# Side chains at an antibody's interface with NEQ431

The target is UPF0215 protein NEQ431 from Nanoarchaeum equitans: MKKFARFIGIDDGYFVRNVHKKTKLIGAITKHTILDGVLSREITIDGDDVSEKIIDMIKNSNHYYQIRGIILYGITFAGFNIADVELIYKNLGLPIIIVMERPPKDIFYKAIEKYKPNGIELIKKAGPIYKTKTPFGYTYYQVYGIDKDTASNIINNLAIVSKIPEPARVAHMIARGVTKGDSSKPRAGGDSNPGPAG

The starting antibody Fv, with heavy (H:) and light (L:) chains each numbered sequentially: VH: QVQLQESGPGLVKPSETLSLTCTVSGYTITDYYVHWVRQAPGKGLEWLGYIYYTGDTDYNTPFTSRLTISVDTSKNQFSLKLSSVTAADTAVYYCARDEETKDYGSNWIFEGYFDYWGQGTLVTVSS VL: EIVLTQSPDFQSVTPKEKVTITCRASQSIGSYIHWYQQKPDQSPKLLIKYASESFSGIPSRFSGSGSGTDFTLTINSLEAEDAATYYCQQGWSEPYTFGQGTKLEIK

Computed backbone of the complex, before any changes:
């Protein structure tokens, strides 16, 4: 991988069901690990528009022709708004890497079957889940339009402060910061030093 | 400052309905699930069910016909009702919270571990 | 339903000793095992999540390991305050289940 290759990391922002109708979709463009641009759109909570918004956001950006790949922070956005990796790939011609901190639990697949059954086909398109060892632990990932070993090298080159590659990590921070007002990931308990309940 | 506190009657007659309330504070309730877990005296822990702030619930199979879990988000309260109780329902009842994870890029999946627990309340079923 | 079997049920231990508690799952659950400490008349307290990840504020003498079906909680250099009952809990699938518990007492 070239040291100066650009990647776009994509994540959604904070939301509350039954209060919010939409949340932010953030694209963080890095030149290697250095933030080079930020793109934003809105997506519908539990909707069907995330794939179109990813396509539109990237295709109409000043960085489109320099971006070498897309790093999605998970396949689901704003709840059950599920990315269609095939549609995104066909429209942008860019390889897609989906990154996760842990493999999905059994309950995730049951939730898709119960609440968004038409999303099962979209989940299947993302293919098998692989893992790769990083200095920060194992990162789990799926690929579309790129082989798993090349994706593993990209993840390891871009994972410099956590097992999540910088484009996705930064997109997460920005998305949370602009929607919740604080980009900090809550610790268990919602404070910086959670103890047992009294 | 996270706090969960169970409340309700300590004594319930057989065949009646056990009714408990868990009042929560010090955290953003829309980021967590609340679970009910009980412990018969001198025994282990038994999971009863969970609720999300939207009202979505699921119950452990033996309890599906007797258990109702509900939420009042305006009061930060989660409630448990267990009907047709017997001496076998005598236990300490806990509410416990479970963080909603973003590990798969969705805020819908919970972690499946219980980071904060209430103090527990003993309910005795006796005539 | 996933059954968790802990061993031993009971152990009397001397302070500063290394203590090992095991938990065996009836099916593979990856790393979705969590460990709790419960002192008499108290609620359970989370020690270890995801088999090996220490919860915030937990003393470093507590550690966990394992994956699949076989899991271990280790207390390196037991202290008197560690006298409690310890439970493993699986978070893989509903219904969520706990091991039967391991009671540690100080000699």
């Amino acid at each position: 991988m070239k040291k100066f290759a650009r990647f776009i990391g994509i994540d959604d922002g904070y939301f509350v069901r039954n209060v919010h109708k939409k949340t932010k979709l953030i694209g963080a463009i890095t030149k290697h690990t250095i933030l080079d641009g930020v793109l934003s759109r809105e997506i519908t909570i539990d909707g069907d528009d995330v794939s179109e918004k990813i396509i539109d956001m990237i295709k109409n950006s000043n960085h489109y022709y320099q971006i070498r790949g897309i790093i999605l922070y998970g396949i689901t956005f704003a709840g059950f708004n599920i990315a269609d990796v095939e549609l995104i790939y066909k429209n942008l011609g860019l390889p897609i890497i989906i990154v996760m901190e842990r493999p999905p639990k059994d309950i995730f697949y049951k939730a898709i079957e119960k609440y968004k059954p038409n999303g099962i086909e979209l989940i299947k398109k993302a293919g098998p889940i692989y893992k790769t060892k990083t200095p920060f632990g194992y990162t789990y990932y799926q690929v579309y339009g790129i082989d798993k070993d090349t994706a593993s090298n990209i993840i390891n080159n871009l994972a410099i402060v956590s097992k999540i590659p910088e484009p996705a990590r930064v997109a997460h921070m920005i998305a949370r910061g602009v929607t919740k007002g604080d980009s900090s990931k809550p610790r268990a308990g919602g404070d910086s030093n959670p103890g047992p309940a009294g | 400052q996270v706090q969960l506190q169970e409340s309700g009657p300590g004594l319930v007659k057989p065949s009646e309905t056990l009714s408990l309330t868990c009042t929560v504070s010090g955290y953003t309730i829309t980021d967590y699930y609340v679970h009910w877990v009980r412990q018969a005296p001198g025994k282990g822990l038994e999971w009863l069910g969970y609720i999300y702030y939207t009202g979505d619930t699921d119950y452990n199979t033996p309890f599906t016909s007797r258990l109702t879990i509900s939420v009042d988000t305006s009061k930060n309260q989660f409630s448990l009702k267990l009907s047709s109780v017997t001496a076998a329902d005598t236990a300490v009842y806990y509410c416990a919270r479970d963080e909603e994870t973003k590990d798969y890029g969705s805020n819908w999946i919970f972690e499946g571990y219980f980071d904060y627990w209430g103090q527990g309340t003993l309910v005795t079923v006796s005539s | 339903e996933i059954v968790l079997t802990q061993s031993p049920d009971f152990q009397s231990v001397t302070p500063k000793e290394k203590v090992t508690i095991t938990c065996r799952a009836s099916q593979s659950i990856g790393s979705y095992i969590h460990w709790y400490q419960q002192k008499p008349d108290q609620s359970p307290k989370l020690l270890i999540k995801y088999a090996s990840e220490s919860f915030s504020g937990i003393p470093s003498r507590f550690s966990g390991s394992g994956s699949g079906t076989d899991f271990t909680l280790t207390i390196n250099s037991l202290e008197a305050e560690d006298a409690a009952t310890y439970y493993c809990q699986q978070g893989w699938s509903e219904p969520y289940t706990f091991g039967q518990g391991t009671k540690l007492e100080i000699k």

All structures and effects on binding here are a model's predictions, and none has been measured.

## The heavy-chain loops and their light-chain neighbours

Problem: Does H:Asn107→Ala + H:Asp115→Glu weaken or strengthen the binder's grip?

Solution: It probably weakens the predicted grip. H:Asn107, in CDR-H3, rests against target Phe15, while H:Asp115 only grazes target Ala188 and Gly189. The variant has no reliable pose to explain the result, and the starting design remains the reference.

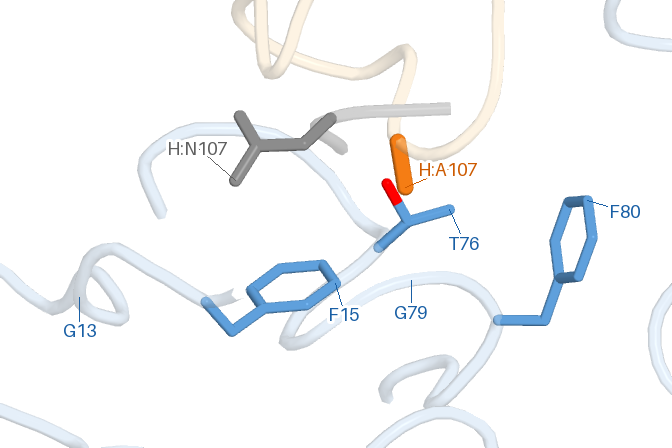
H:Asn107→Ala near target Phe15 and Phe80, with the old side chain gray, the new orange and target residues blue. Dashes in these pictures mark polar contacts in a single prediction; the text follows the consensus of the predictions, so the two can differ.

Problem: Is binding increased, decreased or unchanged by H:Tyr53→Gly + H:Thr54→Gln?

Solution: Decreased, the model predicts. In CDR-H2, H:Tyr53 lies against target Val16 and hydrogen-bonds to the Arg17 backbone, while H:Thr54 brushes target Arg17 and Asn18. The variant cannot be placed with confidence. Losing the ring is a plausible cause, but neither change is tested alone.

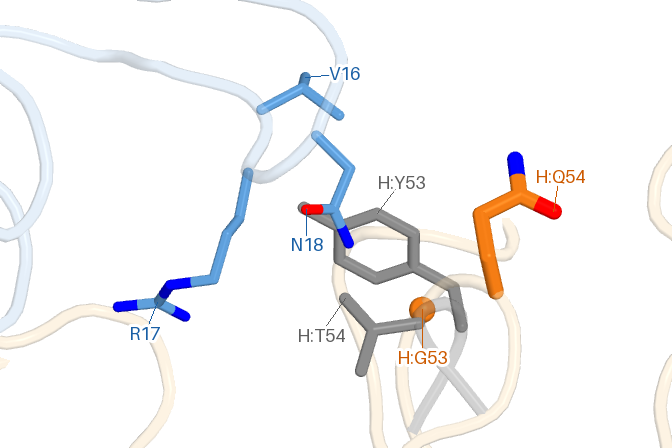
H:Tyr53→Gly + H:Thr54→Gln beside target Val16, Arg17 and Asn18.

Problem: Does H:Asn107→Ser + L:Tyr32→Leu sacrifice binding strength?

Solution: Yes, predicted strength falls. L:Tyr32, in CDR-L1, leans on target Lys105 and hydrogen-bonds to the Pro103 backbone, which leucine's side chain cannot do. Serine may also give up asparagine's contact with target Phe15, though no dependable pose emerges.

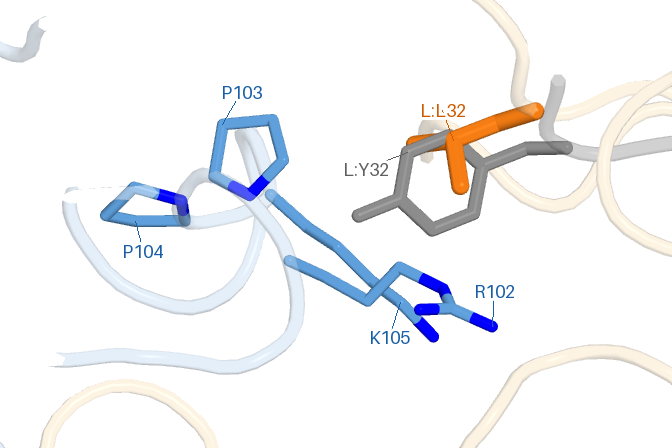
L:Tyr32→Leu beside target Arg102 through Lys105.

Problem: Is H:Asn107→Gly + L:Gly91→Ser enhancing, neutral or detrimental for affinity?

Solution: Strongly enhancing in the model, and the pair enters the reference. The pose shifts, leaving H:Gly107 just skimming target Phe15, Arg17 and Gly79. L:Ser91, like the glycine before it, grazes target Lys105. These faint contacts do not explain the gain, and neither change can take sole credit.

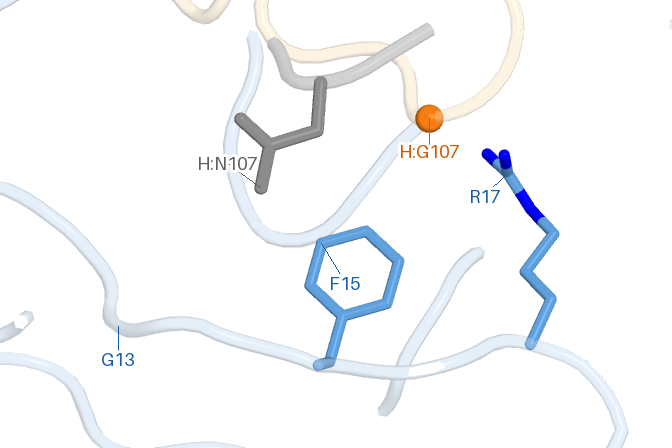
H:Asn107→Gly near target Gly13, Phe15 and Arg17.

Problem: My budget covers only variants that improve binding. Does H:Gly107→Val qualify?

Solution: It doesn't; predicted binding drops sharply. Glycine sits lightly against target Phe15, Arg17 and Gly79, whereas valine yields no trustworthy pose. The loop may need a backbone turn that comes easily to glycine, fairly easily to asparagine and poorly to branched valine. That would also fit the alanine and serine rounds.

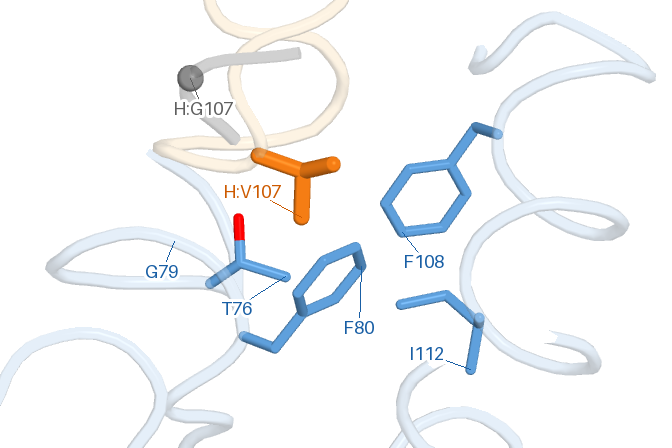
H:Gly107→Val near target Gly79, Phe80 and Phe108, with the old binder laid onto the new pose.

Problem: Is H:Tyr104→Val neutral as far as binding goes?

Solution: Yes, it is predicted to be neutral, so tyrosine stays. Valine loses the ring's packing against target Pro104 and Phe108 but keeps a backbone hydrogen bond to Thr76. In the shifted pose, H:Lys102 loses its salt bridge to target Asp12, while new hydrogen bonds to target Ala78 and Ala188 may compensate.

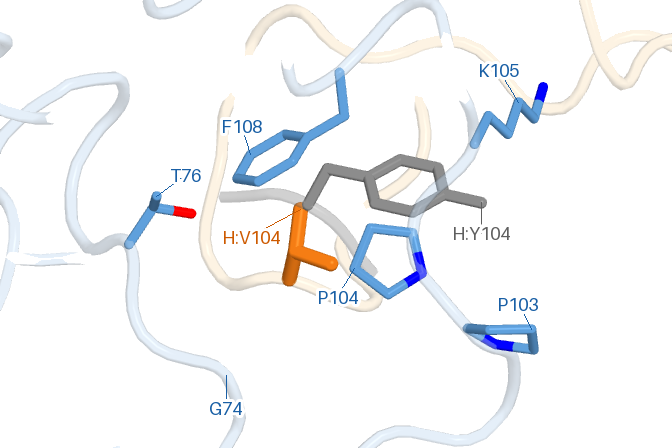
H:Tyr104→Val among target Thr76, Pro104 and Phe108.

## Around the target's Arg102–Ile107 stretch

Problem: Does L:Glu94→Trp loosen or tighten the grip on the target?

Solution: It greatly tightens the predicted grip and joins the reference. Both side chains meet target Ile107 from CDR-L3, but a broad ring presumably suits that greasy residue better than a carboxylate does. The pose also shifts, giving L:Trp92 a backbone-to-backbone hydrogen bond with target Ile107.

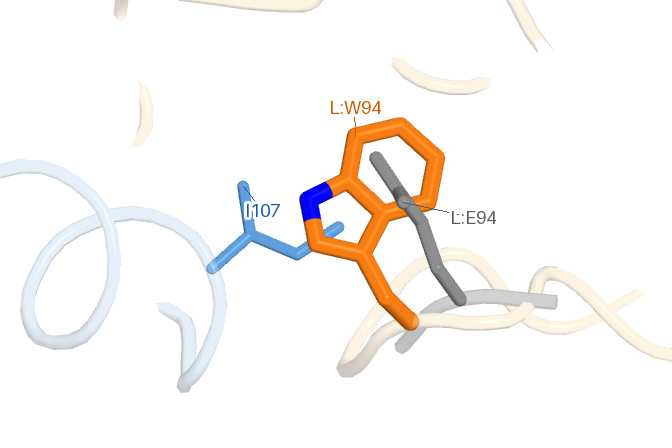
L:Glu94→Trp beside target Ile107.

Problem: Classify binding after L:Trp92→Phe as increased, decreased or unchanged.

Solution: Essentially unchanged in the model, so the reference stands. Phenylalanine preserves the packing against target Lys105 and Asp106 and the backbone bonds to Asp106 and Ile107. Heavy-chain contacts reshuffle as the pose moves, but a smaller ring seems sufficient here.

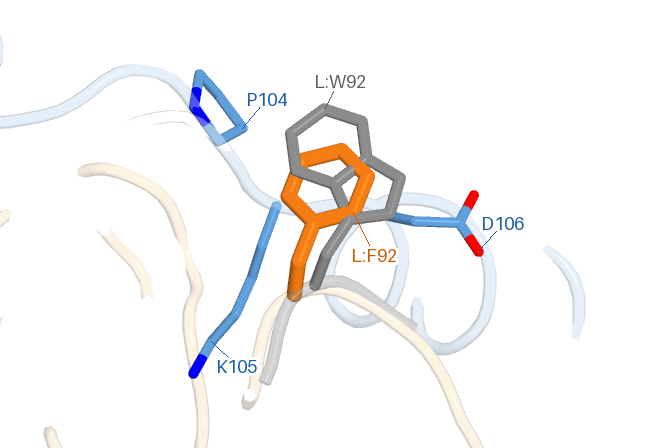
L:Trp92→Phe beside target Pro104, Lys105 and Asp106.

Problem: Does H:Asp103→Gln cost any binding strength?

Solution: No, predicted strength is preserved, but without a gain the change is dropped. Aspartate hardly reaches target His172, whereas glutamine settles against target Arg102. Elsewhere, new contacts with target Ala188 may offset lost polar links to Tyr14, Arg17 and Tyr115.

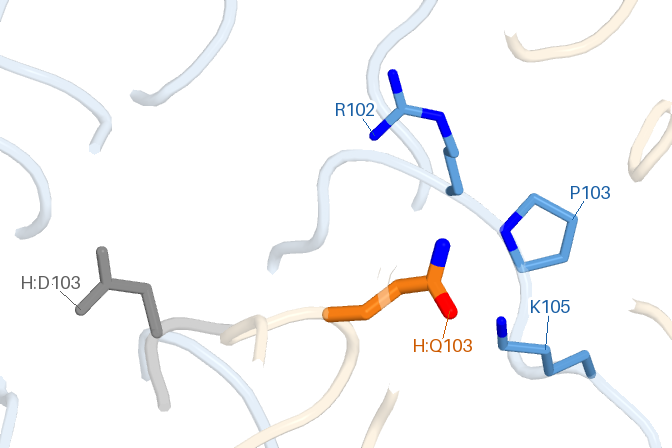
H:Asp103→Gln near target Arg102, Pro103 and Lys105, with the old binder laid onto the new pose.

Problem: Classify the effect of L:Trp92→Pro on affinity: enhancing, neutral or detrimental?

Solution: Severely detrimental, by prediction. Tryptophan pairs its backbone with target Asp106 and Ile107, and the proline variant finds no convincing pose. Proline lacks both an amide hydrogen and an aromatic ring, so it likely disrupts that pairing and the packing against target Lys105.

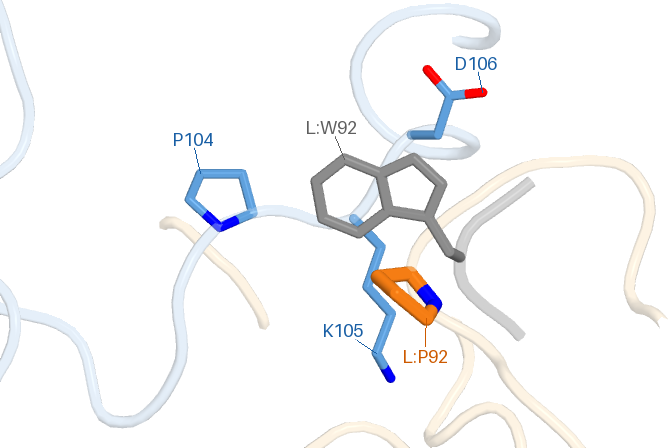
L:Trp92→Pro beside target Pro104, Lys105 and Asp106.

Problem: I can only afford changes that raise binding. Does L:Trp92→Tyr qualify?

Solution: It qualifies; computed binding rises, and tyrosine enters the reference. It retains tryptophan's contacts with target Lys105, Asp106 and Ile107. Meanwhile, the L:Ser91 backbone gains a hydrogen bond to target Lys105, H:Asp31 gains packing against target Tyr14, and H:Tyr104 leaves target Met100. The loop may seat better, though the direct contacts do not explain why tyrosine outdoes phenylalanine.

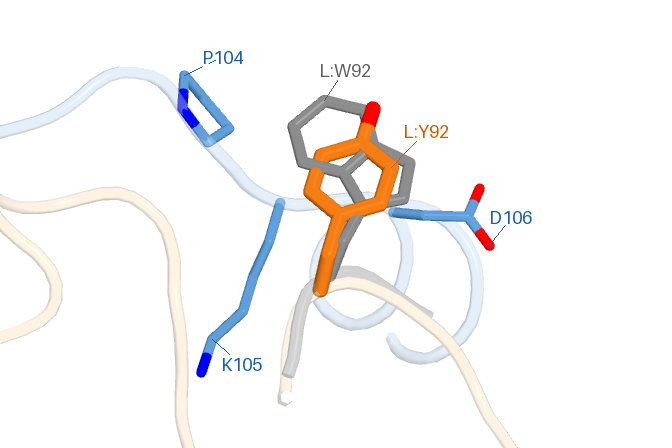
L:Trp92→Tyr beside target Pro104, Lys105 and Asp106.

## CDR-L2 and the middle of CDR-H3

Problem: Is L:Ser54→Asn a neutral change for binding?

Solution: Yes, neutral in the model, and serine stays. Neither residue makes lasting contact with the target. The pose moves, trading a heavy-chain salt bridge to target Lys180 for one to Lys114, among other exchanges.

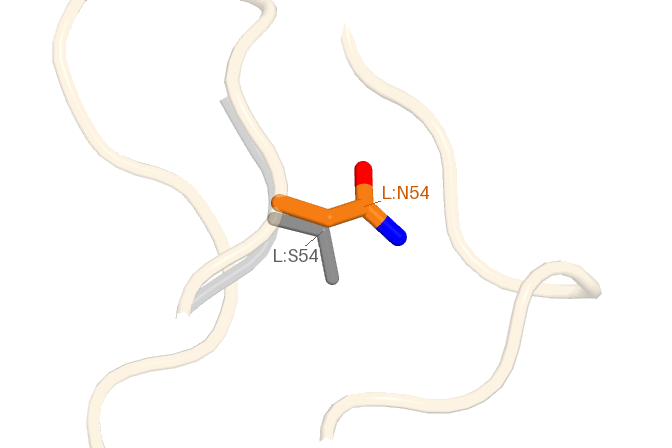
L:Ser54→Asn, with no target residue close enough to draw.

Problem: Would H:Tyr104→Thr weaken or strengthen the grip?

Solution: Neither; the predicted grip is about the same, and the reference holds. By this round, H:Tyr104 has no consistent partner. Threonine hydrogen-bonds to target Asp11 and the Tyr73 backbone and touches Phe77. The shifted pose costs H:Tyr53 its packing against target Val16 and Arg17, perhaps cancelling the benefit.

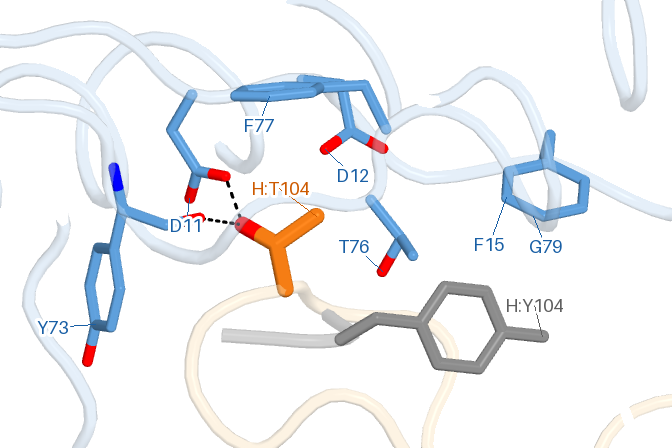
H:Tyr104→Thr among target Asp11, Tyr73 and Phe77.

Problem: Does H:Asp103→Tyr + H:Trp108→Glu leave binding increased, decreased or unchanged?

Solution: About unchanged, as computed, so neither is kept. Tyrosine retains aspartate's contact with target His172 and adds Tyr73, Arg176 and Lys185. Glutamate keeps tryptophan's packing against target Arg102 and adds a salt bridge there, but loses Lys105. The pose shifts and L:Ser91 also releases target Lys105, so gains and losses may balance.

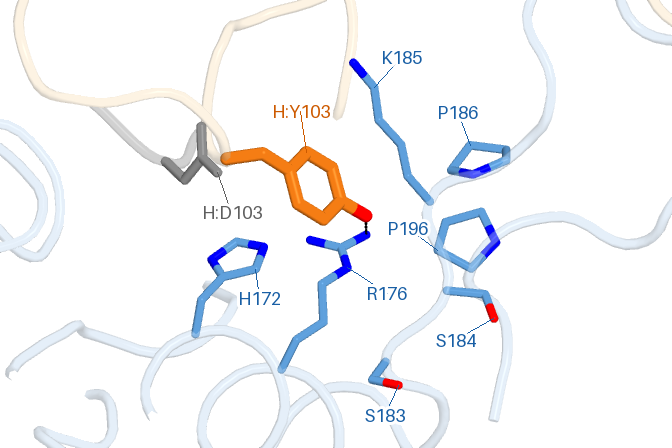
H:Asp103→Tyr near target His172, Arg176 and Lys185.

## The whole interface

The best design in the series combines H:Asn107→Gly + L:Gly91→Ser + L:Trp92→Tyr + L:Glu94→Trp. It has a confidently modelled interface and far better predicted binding than the start.

Its sequence is: VH: QVQLQESGPGLVKPSETLSLTCTVSGYTITDYYVHWVRQAPGKGLEWLGYIYYTGDTDYNTPFTSRLTISVDTSKNQFSLKLSSVTAADTAVYYCARDEETKDYGSGWIFEGYFDYWGQGTLVTVSS VL: EIVLTQSPDFQSVTPKEKVTITCRASQSIGSYIHWYQQKPDQSPKLLIKYASESFSGIPSRFSGSGSGTDFTLTINSLEAEDAATYYCQQSYSWPYTFGQGTKLEIK

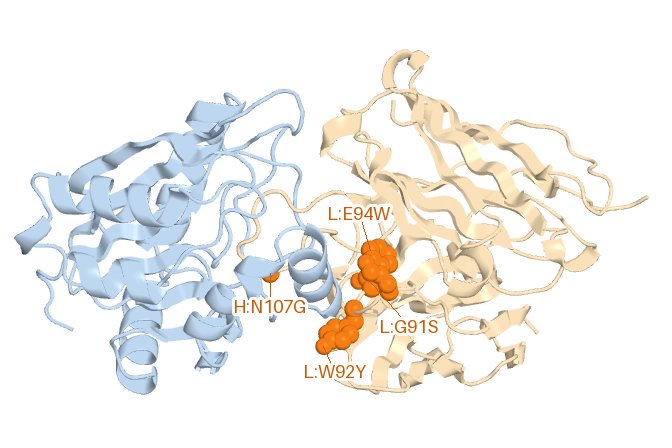
The final complex, with the target pale blue, the binder pale orange and side chains that differ from the start as orange spheres.

The predictions favor an aromatic light-chain surface along the target's Arg102–Ile107 stretch. L:Trp94 covers target Ile107, while L:92 does best with tyrosine, accepts other rings and seems to need a backbone free to hydrogen-bond. L:Tyr32 lies against target Arg102 and Lys105, and acidic L:Glu53 pairs with that arginine.

On the heavy chain, they favor glycine at H:107 and, more tentatively, tyrosine at H:53 beside target Val16 and Arg17. H:103 and H:104 tolerate varied side chains, and extra contacts there bring no predicted gain. The clearest things to avoid are valine at H:107 and proline at L:92. Removing the ring from H:Tyr53 or L:Tyr32 also looks risky, though each is tested only alongside another change.